Q: How does an antibody grip a site where acidic and basic side chains lie among small hydrophobic ones, so that covering the greasy parts risks burying an unpaired charge? The target is a CHHC U11-48K-type domain-containing protein from Spirurina, and the binder is an antibody Fv.

Target: MTEELQCLLDQYPVFEYNERQKLRCTLTGHEIPSCFDQLDHYVKTSKFLRAWKIHQIMKEYGEYFDDIGPHEFGCKITRKVIAKDPDDLLRHINGKKFKKDLEKGLFVSMTLNK

Starting binder: VH: QVQLQESGPGLVKPSETLSLTCTVSGFSISKNAVHWVRQAPGKGLEWLGVINGGGSTDYNTPFTSRLTISVDTSKNQFSLKLSSVTAADTAVYYCARFDKLALDHWGQGTLVTVSS VL: EIVLTQSPDFQSVTPKEKVTITCRASQSVSKFLHWYQQKPDQSPKLLIKHASTLESGIPSRFSGSGSGTDFTLTINSLEAEDAATYYCQQGQSDPLTFGQGTKLEIK

Backbone model:
């Protein structure tokens, strides 16, 4: 039981014990009893999985975005507003404008500053 | 603390090129876009263009043939060049930092007069 | 391009009164509408971003509301130092555009 709980916490390293010895999800703020069955159920919810996927994306690409509200990111590169949704983020990051604007910056700098 | 400061010649002859610099501090010029905005005496604000944190530029349509915005990261400077100026280009020129999709810090502005 | 029309162009007001300035967009800008204050011989100063978010350091007598095409800047209990020209600006789409301005004077 304790070993199963720790394995799940290692798989999803976004939980912290609070002062009541409950687990708090740092992505959603949700509190869960510190037992395997409750945590296992929670990490299968759509709310958690959506937040987890955004977390994984922002781990790699977060430097290119500003948090501009409860529902939106602002892209620093393209100046576009993107919903806080995994599909919208991936569509934007894999889009031609994002890739081109990131690469074009390097070429523009070399051309204009020389 | 974020600061922007415009500088350049105050007087430019018609048909010549207006050239300004914006020296910045307190933020990474590779991470924040800078916009250029101008204001003719007694008039409203007119967006000229932007250079983003990756160095990509976008210009307002009337200026696409005359305007060049660039960055020199070694000097913490952004530059604006506007060619073929006329009296209609007489204005105070501002640079402003773009953060969280708003223009949160502005330079003091520099007046450029186009006159013979 | 998105045209922003402010109303009124000019208003002379008494201290301590409530002032309302409107900004109407020619097409939806969602919440991406910002307000700036410009005092004589000074650069613009960001007051409110994203329609209703008060910028740090701005007095709480300033507030903004609206979404889509109709936006309002409100100054509750006007102070003498609020004499300035106020501009709305949309950030929804390029080119970024400003309203024509509203000049506010204190009686």
């Amino acid at each position: 039981m304790t070993e199963e709980l720790q394995c799940l916490l290692d798989q999803y390293p976004v939980f912290e014990y609070n002062e009541r010895q409950k687990l708090r999800c740092t992505l959603t703020g949700h509190e869960i009893p510190s037992c395997f069955d409750q945590l296992d159920h929670y990490v299968k919810t759509s709310k958690f999985l959506r937040a987890w996927k955004i977390h994984q994306i922002m781990k790699e690409y977060g430097e290119y975005f500003d948090d501009i509200g409860p529902h939106e990111f602002g892209c620093k590169i393209t100046r576009k507003v993107i919903a806080k949704d995994p599909d919208d983020l991936l569509r934007h990051i894999n889009g031609k404008k994002f890739k081109k604007d990131l690469e074009k910056g390097l070429f523009v700098s070399m051309t204009l500053n020389k | 603390q974020v600061q922007l400061q415009e500088s350049g010649p105050g007087l430019v002859k018609p048909s010549e090129t207006l050239s300004l610099t914006c020296t910045v501090s307190g933020f990474s010029i590779s991470k924040n876009a800078v916009h250029w905005v101008r204001q003719a005496p007694g008039k409203g604000l007119e967006w000229l263009g932007v250079i983003n944190g990756g160095g990509s530029t976008d210009y307002n349509t009337p200026f696409t043939s005359r305007l060049t915005i660039s960055v020199d990261t070694s000097k913490n400077q952004f530059s604006l060049k506007l060619s073929s100026v006329t009296a209609a280009d007489t204005a105070v020129y501002y640079c402003a930092r773009f953060d969280k999709l708003a223009l949160d810090h502005w330079g003091q502005g520099t007046l450029v007069t186009v006159s013979s | 391009e998105i045209v922003l029309t402010q109303s009124p162009d000019f208003q002379s007001v008494t201290p301590k009164e409530k002032v309302t300035i409107t900004c109407r967009a020619s097409q939806s800008v969602s919440k991406f509408l910002h307000w700036y204050q410009q005092k004589p011989d000074q650069s613009p100063k960001l007051l409110i971003k994203h329609a209703s978010t008060l910028e740090s350091g701005i007095p709480s007598r300033f507030s903004g509301s609206g979404s889509g095409t109709d936006f309002t800047l409100t100054i509750n209990s006007l102070e003498a130092e609020d004499a300035a020209t106020y501009y709305c600006q949309q950030g929804q789409s390029d080119p970024l555009t400003f309203g024509q301005g509203t000049k506010l004077e204190i009686k």

A: It needs to match both shape and charge. All structures and binding effects here are computed, with no experimental test. Residues are numbered sequentially along each chain, without an antibody numbering scheme.

Q: Heavy-chain Leu101 rests against target Ile68, Gly74 and Arg79, and light-chain Asp94 forms a salt bridge with that arginine. With valine in place of Leu101 and proline in place of Asp94, is the complex more or less stable?

A: Less stable, by prediction, so the starting design remains the incumbent, the best so far. No reliable binding arrangement emerges. Valine's shorter reach and the lost charge pair could both contribute.

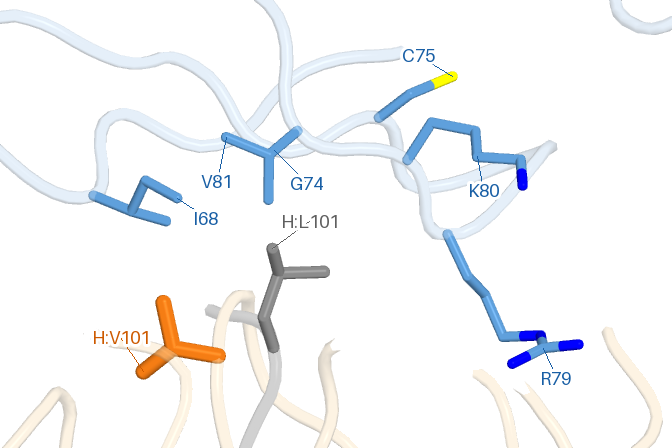
Valine in place of heavy-chain Leu101, overlaid on the earlier pose near target Ile68, Gly74 and Arg79, with the old side chain gray, the new one orange and target residues blue. Only one of the repeated predictions is pictured each time, with dashes for its possible hydrogen bonds; the text counts only contacts that most of the models share.

Q: Heavy-chain Gly55 has no consistent target contact. Is binding preserved, improved or reduced with tyrosine in its place, plus asparagine in place of light-chain Asp94, the partner of target Arg79?

A: Predicted binding is reduced, and the binder's placement is uncertain. Asparagine keeps aspartate's size without its charge, which may matter, though the bulky tyrosine could also be responsible.

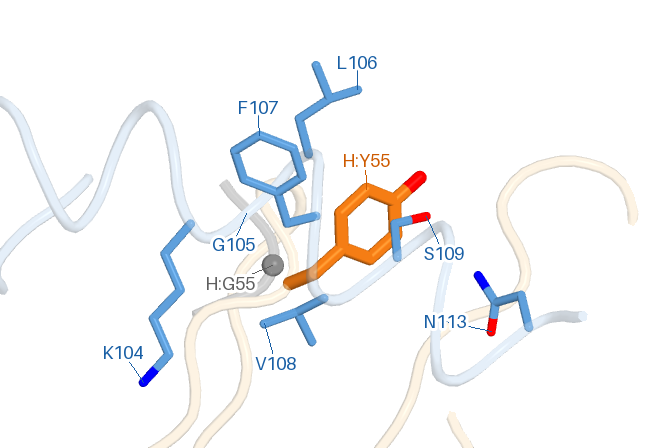
Tyrosine in place of heavy-chain Gly55, overlaid on the earlier pose near target Gly105 and Val108.

Q: Heavy-chain Gly54 grazes target Lys104 and Gly105, while heavy-chain Phe98 lies against target Arg79. Serine in place of Gly54 and tyrosine in place of Phe98: keep or toss?

A: Toss; modelled binding worsens. The new contacts cannot be trusted. Tyrosine's hydroxyl might fit poorly beside the arginine, but the two effects are not separated.

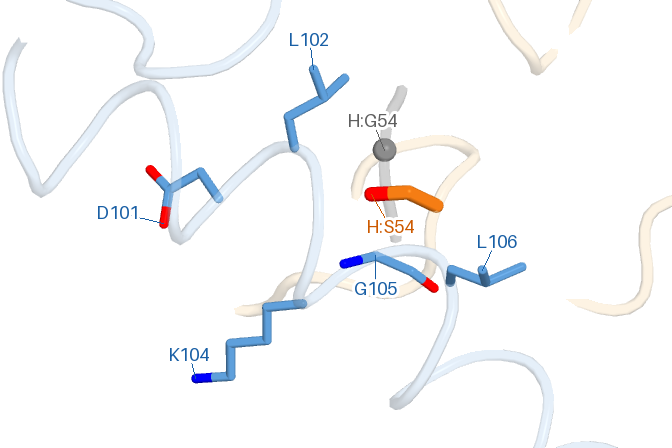
Serine in place of heavy-chain Gly54, overlaid on the earlier pose near target Lys104 and Gly105.

Q: How does engagement change with tyrosine in place of both light-chain Phe32, which contacts target Val81, and light-chain Asp94, which pairs with target Arg79?

A: It is expected to weaken, with no dependable structure. Every variant removing Asp94 has lost, which suggests its charge is useful, although each carries a second substitution.

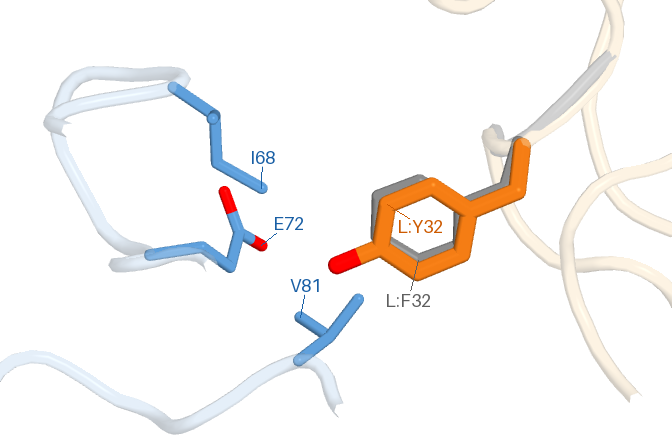
Tyrosine in place of light-chain Phe32, overlaid on the earlier pose near target Ile68, Glu72 and Val81.

Q: Heavy-chain Ser56 brushes target Asp101 and Lys104, and heavy-chain Leu101 covers target Ile68, Gly74 and Arg79. Would lysine in place of Ser56, with glycine in place of Leu101, outcompete the incumbent?

A: No, it is predicted to lose, and its geometry is unresolved. Glycine plausibly leaves a gap where leucine sits, and the added lysine may repel target Lys104.

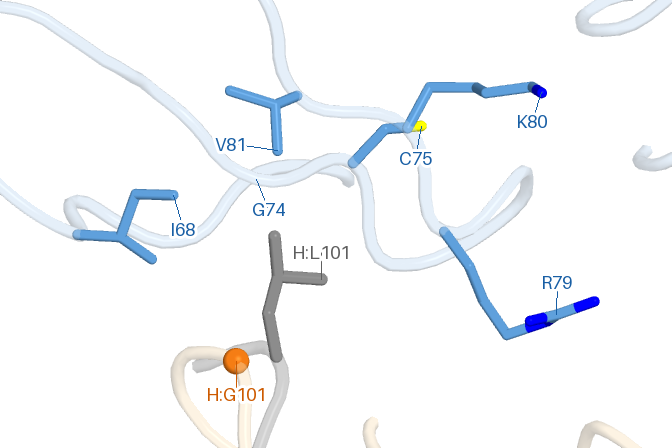
Glycine in place of heavy-chain Leu101, overlaid on the earlier pose near target Ile68, Gly74 and Arg79.

Q: Heavy-chain Gly54 and Ser56 both lightly touch the target around Lys104. Is the complex more or less stable with methionine in place of Gly54 and aspartate in place of Ser56?

A: Less stable in the model, with no clear docking. Methionine may crowd the loop, and an aspartate drawn toward target Lys104 would also have target Asp101 nearby.

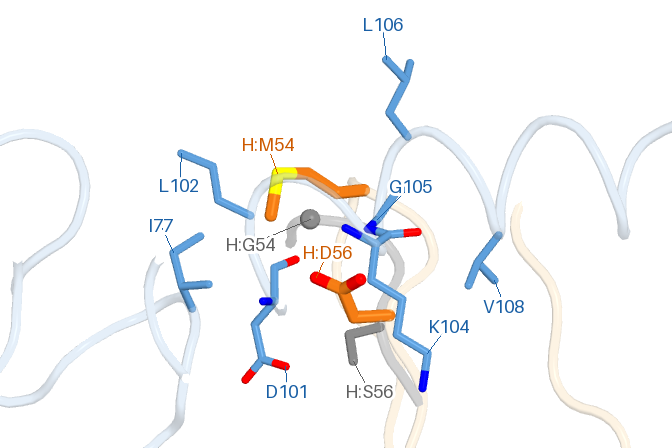
Aspartate in place of heavy-chain Ser56 and methionine in place of heavy-chain Gly54, overlaid on the earlier pose near target Asp101, Lys104 and Gly105.

Q: Heavy-chain His35 just reaches target Arg79, and light-chain His50 just reaches target Ile68. Is binding preserved, improved or reduced by glutamine in place of His35 and leucine in place of His50?

A: Reduced, the prediction says. The variant has no convincing placement, and such faint original contacts do not explain the loss.

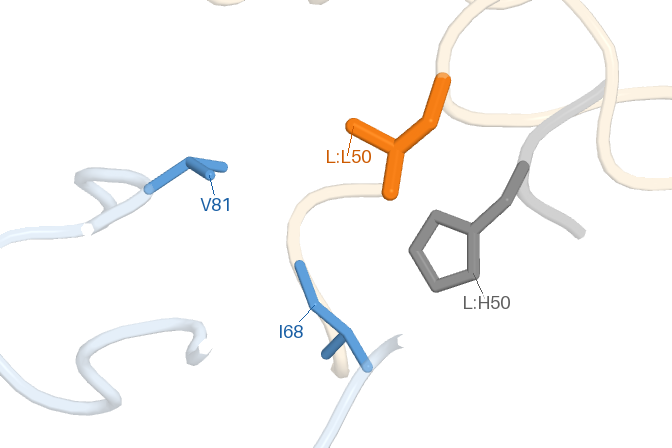
Leucine in place of light-chain His50, with target Ile68 and Val81.

Q: Heavy-chain Asn52 hydrogen-bonds to the backbone of target Ile77, while light-chain Leu96 makes no lasting contact. Methionine in place of Asn52 and tyrosine in place of Leu96: keep or toss?

A: Keep; predicted binding improves greatly, and this variant becomes the incumbent. Tyr96 hydrogen-bonds to target Arg79, while Met52 gives up the backbone bond and only skims target Lys76, Ile77 and Arg79. A new polar partner for the enclosed arginine is a likely explanation, though the gain belongs to the pair.

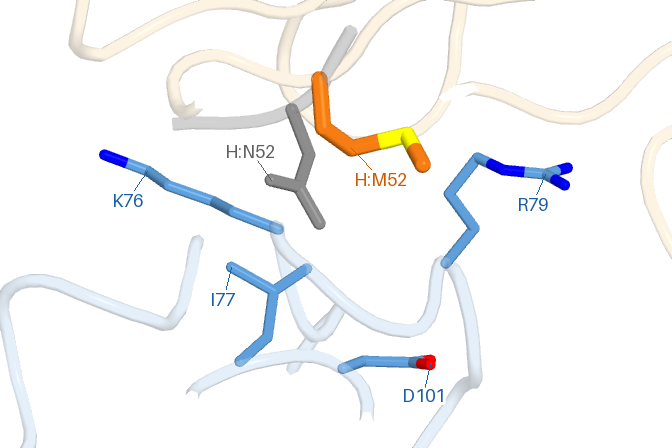
Methionine in place of heavy-chain Asn52, with target Lys76, Ile77 and Arg79.

Q: Light-chain Phe32 contacts target Val81, and light-chain Tyr96 now bonds to target Arg79. How do tyrosine in place of Phe32 and leucine in place of Tyr96 change engagement?

A: They weaken it in the model. Tyr32 keeps the Val81 contact and adds a hydrogen bond to target Glu72, but Leu96 loses hold of the arginine. Heavy-chain Met52 is still present, so this supports a role for Tyr96 without isolating it.

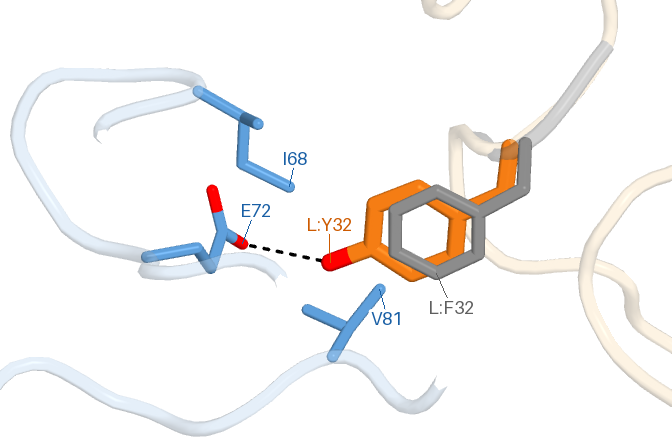
Tyrosine in place of light-chain Phe32, with target Ile68, Glu72 and Val81.

Q: In the incumbent, heavy-chain Gly54 grazes target Gly105 and Val108, and heavy-chain Phe98 leans on target Arg79. Would a variant with glutamate in place of Gly54 and proline in place of Phe98 outcompete it?

A: No, it is predicted to lose badly, with no settled orientation. Proline removes an aromatic surface from the arginine and may distort the loop, while glutamate brings charge close to a nonpolar patch.

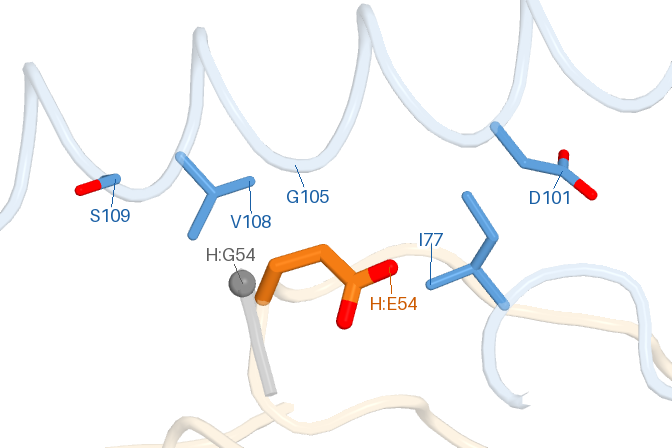
Glutamate in place of heavy-chain Gly54, with target Asp101, Gly105 and Val108.

Q: Heavy-chain Val50 sits against target Arg79, and heavy-chain Ser56 now sits against target Lys104. With methionine in place of Val50 and isoleucine in place of Ser56, is the complex more or less stable?

A: Much less stable, as computed. No trustworthy structure shows why, but both side chains grow where the surfaces already meet, so crowding is plausible.

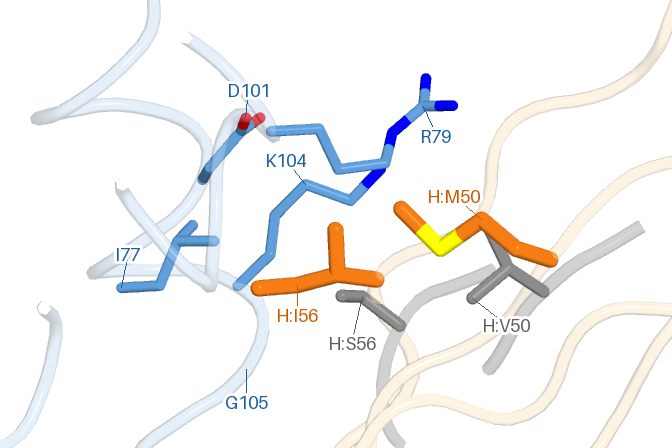
Isoleucine in place of heavy-chain Ser56 and methionine in place of heavy-chain Val50, with target Arg79 and Lys104.

Q: Heavy-chain Lys100 lies against target Asp66 and hydrogen-bonds to it through its own backbone. Is binding preserved, improved or reduced with arginine in place of Lys100, plus glutamate in place of heavy-chain Ser56 beside target Lys104?

A: Sharply reduced, by prediction, and the contacts are uncertain. Both charges look complementary on paper, so size or shape may be the obstacle.

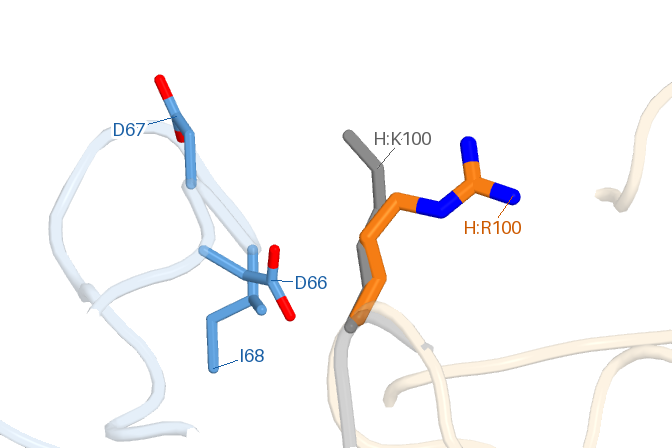
Arginine in place of heavy-chain Lys100, overlaid on the earlier pose near target Asp66, Asp67 and Ile68.

Q: Heavy-chain Lys31, originally paired with target Glu63, now only brushes target Lys76. Heavy-chain Asp99 sits near the like-charged target Asp66. Tryptophan in place of Lys31 and arginine in place of Asp99: keep or toss?

A: Toss; expected binding worsens greatly, and no credible complex emerges. Reversing the charge should ease repulsion, so the contacts leave this result unexplained.

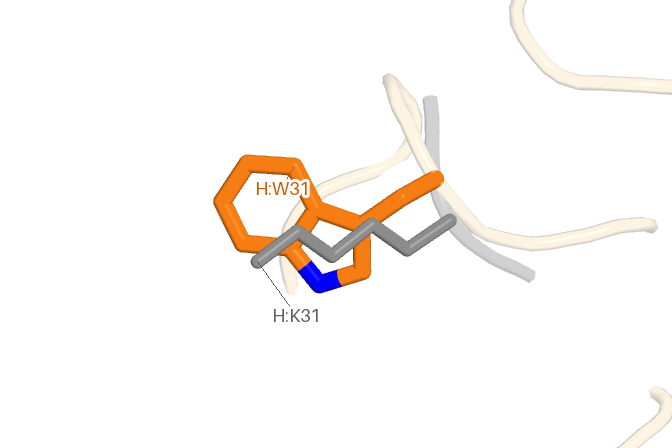
Tryptophan in place of heavy-chain Lys31, overlaid on the earlier pose, with no target residue close enough to draw.

Q: Heavy-chain Gly54 skims target Gly105 and Val108, and light-chain Phe32 rests on target Val81. How does engagement change with serine in place of Gly54 and glycine in place of Phe32?

A: Modelled engagement strengthens, making this the new incumbent. Ser54 settles against Gly105, while Gly32 hardly reaches Val81. Elsewhere, target Lys104 gains a hydrogen bond to the backbone of heavy-chain Thr57 and a salt bridge with heavy-chain Asp58, and heavy-chain Leu101 reaches target Lys80.

Heavy-chain Val50 loses its contact with target Arg79. At target Asp66, the backbone bond from heavy-chain Lys100 disappears, as does the close approach of heavy-chain Asp99. The binder seems to reseat, perhaps helped by removing the ring. Serine at heavy-chain 54 also appears in an earlier losing variant, so its company apparently matters.

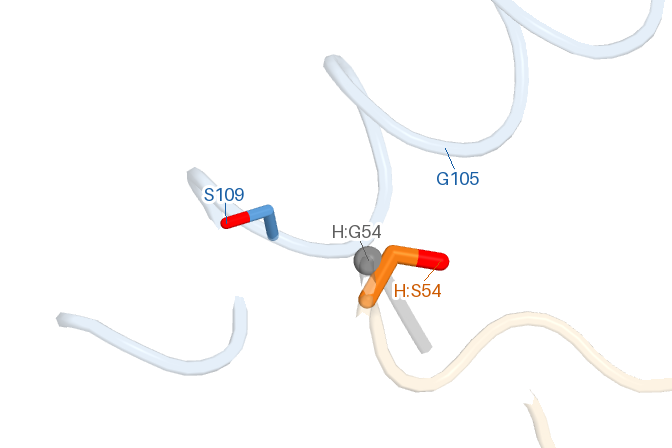
Serine in place of heavy-chain Gly54, with target Gly105 and Ser109.

Q: Heavy-chain Gly55 lightly touches target Val108 and Leu112, and light-chain Tyr96 hydrogen-bonds to target Arg79. Would alanine in place of Gly55, with tryptophan in place of Tyr96, outcompete the incumbent?

A: No, it is predicted to lose by a wide margin. Ala55 keeps the same faint contacts, while Trp96 lies against the arginine without the hydrogen bond. This suggests that tyrosine's hydroxyl matters beyond its ring, although alanine could also strain a turn that needs glycine.

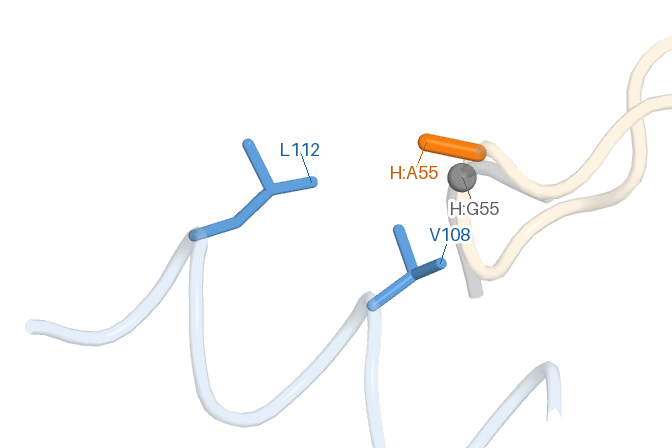
Alanine in place of heavy-chain Gly55, with target Val108 and Leu112.

Q: Which design comes out best overall?

A: The one carrying heavy-chain Met52 and Ser54 with light-chain Gly32 and Tyr96. Its predicted binding is far better than the starting design's, with moderate confidence in the interface.

Its sequence: VH: QVQLQESGPGLVKPSETLSLTCTVSGFSISKNAVHWVRQAPGKGLEWLGVIMGSGSTDYNTPFTSRLTISVDTSKNQFSLKLSSVTAADTAVYYCARFDKLALDHWGQGTLVTVSS VL: EIVLTQSPDFQSVTPKEKVTITCRASQSVSKGLHWYQQKPDQSPKLLIKHASTLESGIPSRFSGSGSGTDFTLTINSLEAEDAATYYCQQGQSDPYTFGQGTKLEIK

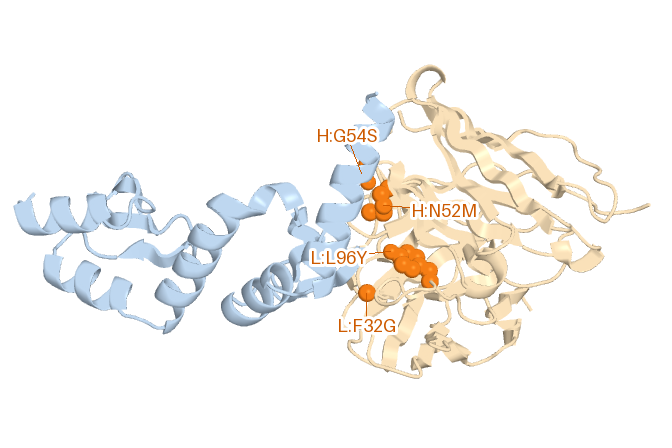
The whole final complex, with the target pale blue, the binder pale orange and the side chains that differ from the start as orange spheres.

Q: What does this target want from a binder?

A: The predictions chiefly favor surrounding target Arg79. Acids at heavy-chain 58 and light-chain 94 pair with its charge, light-chain Tyr96 supplies a hydrogen bond, and heavy-chain Met52, Phe98 and Leu101 provide hydrophobic walls. That leucine also covers target Gly74, Lys80 and Val81, while light-chain Gln92 hydrogen-bonds to the latter two.

Against the target helix at Lys104 and Gly105, they favor small residues at heavy-chain 54 to 56, with heavy-chain Thr57 and Asp58 holding the lysine. Light-chain 32 can be as small as glycine, at least alongside heavy-chain Ser54.

They disfavor variants that neutralize light-chain Asp94, replace light-chain Tyr96 or heavy-chain Phe98, shorten heavy-chain Leu101, or add bulk or charge at heavy-chain 54 to 56 beyond serine, glycine and serine. Because the substitutions all come in pairs, each single-position preference remains an inference.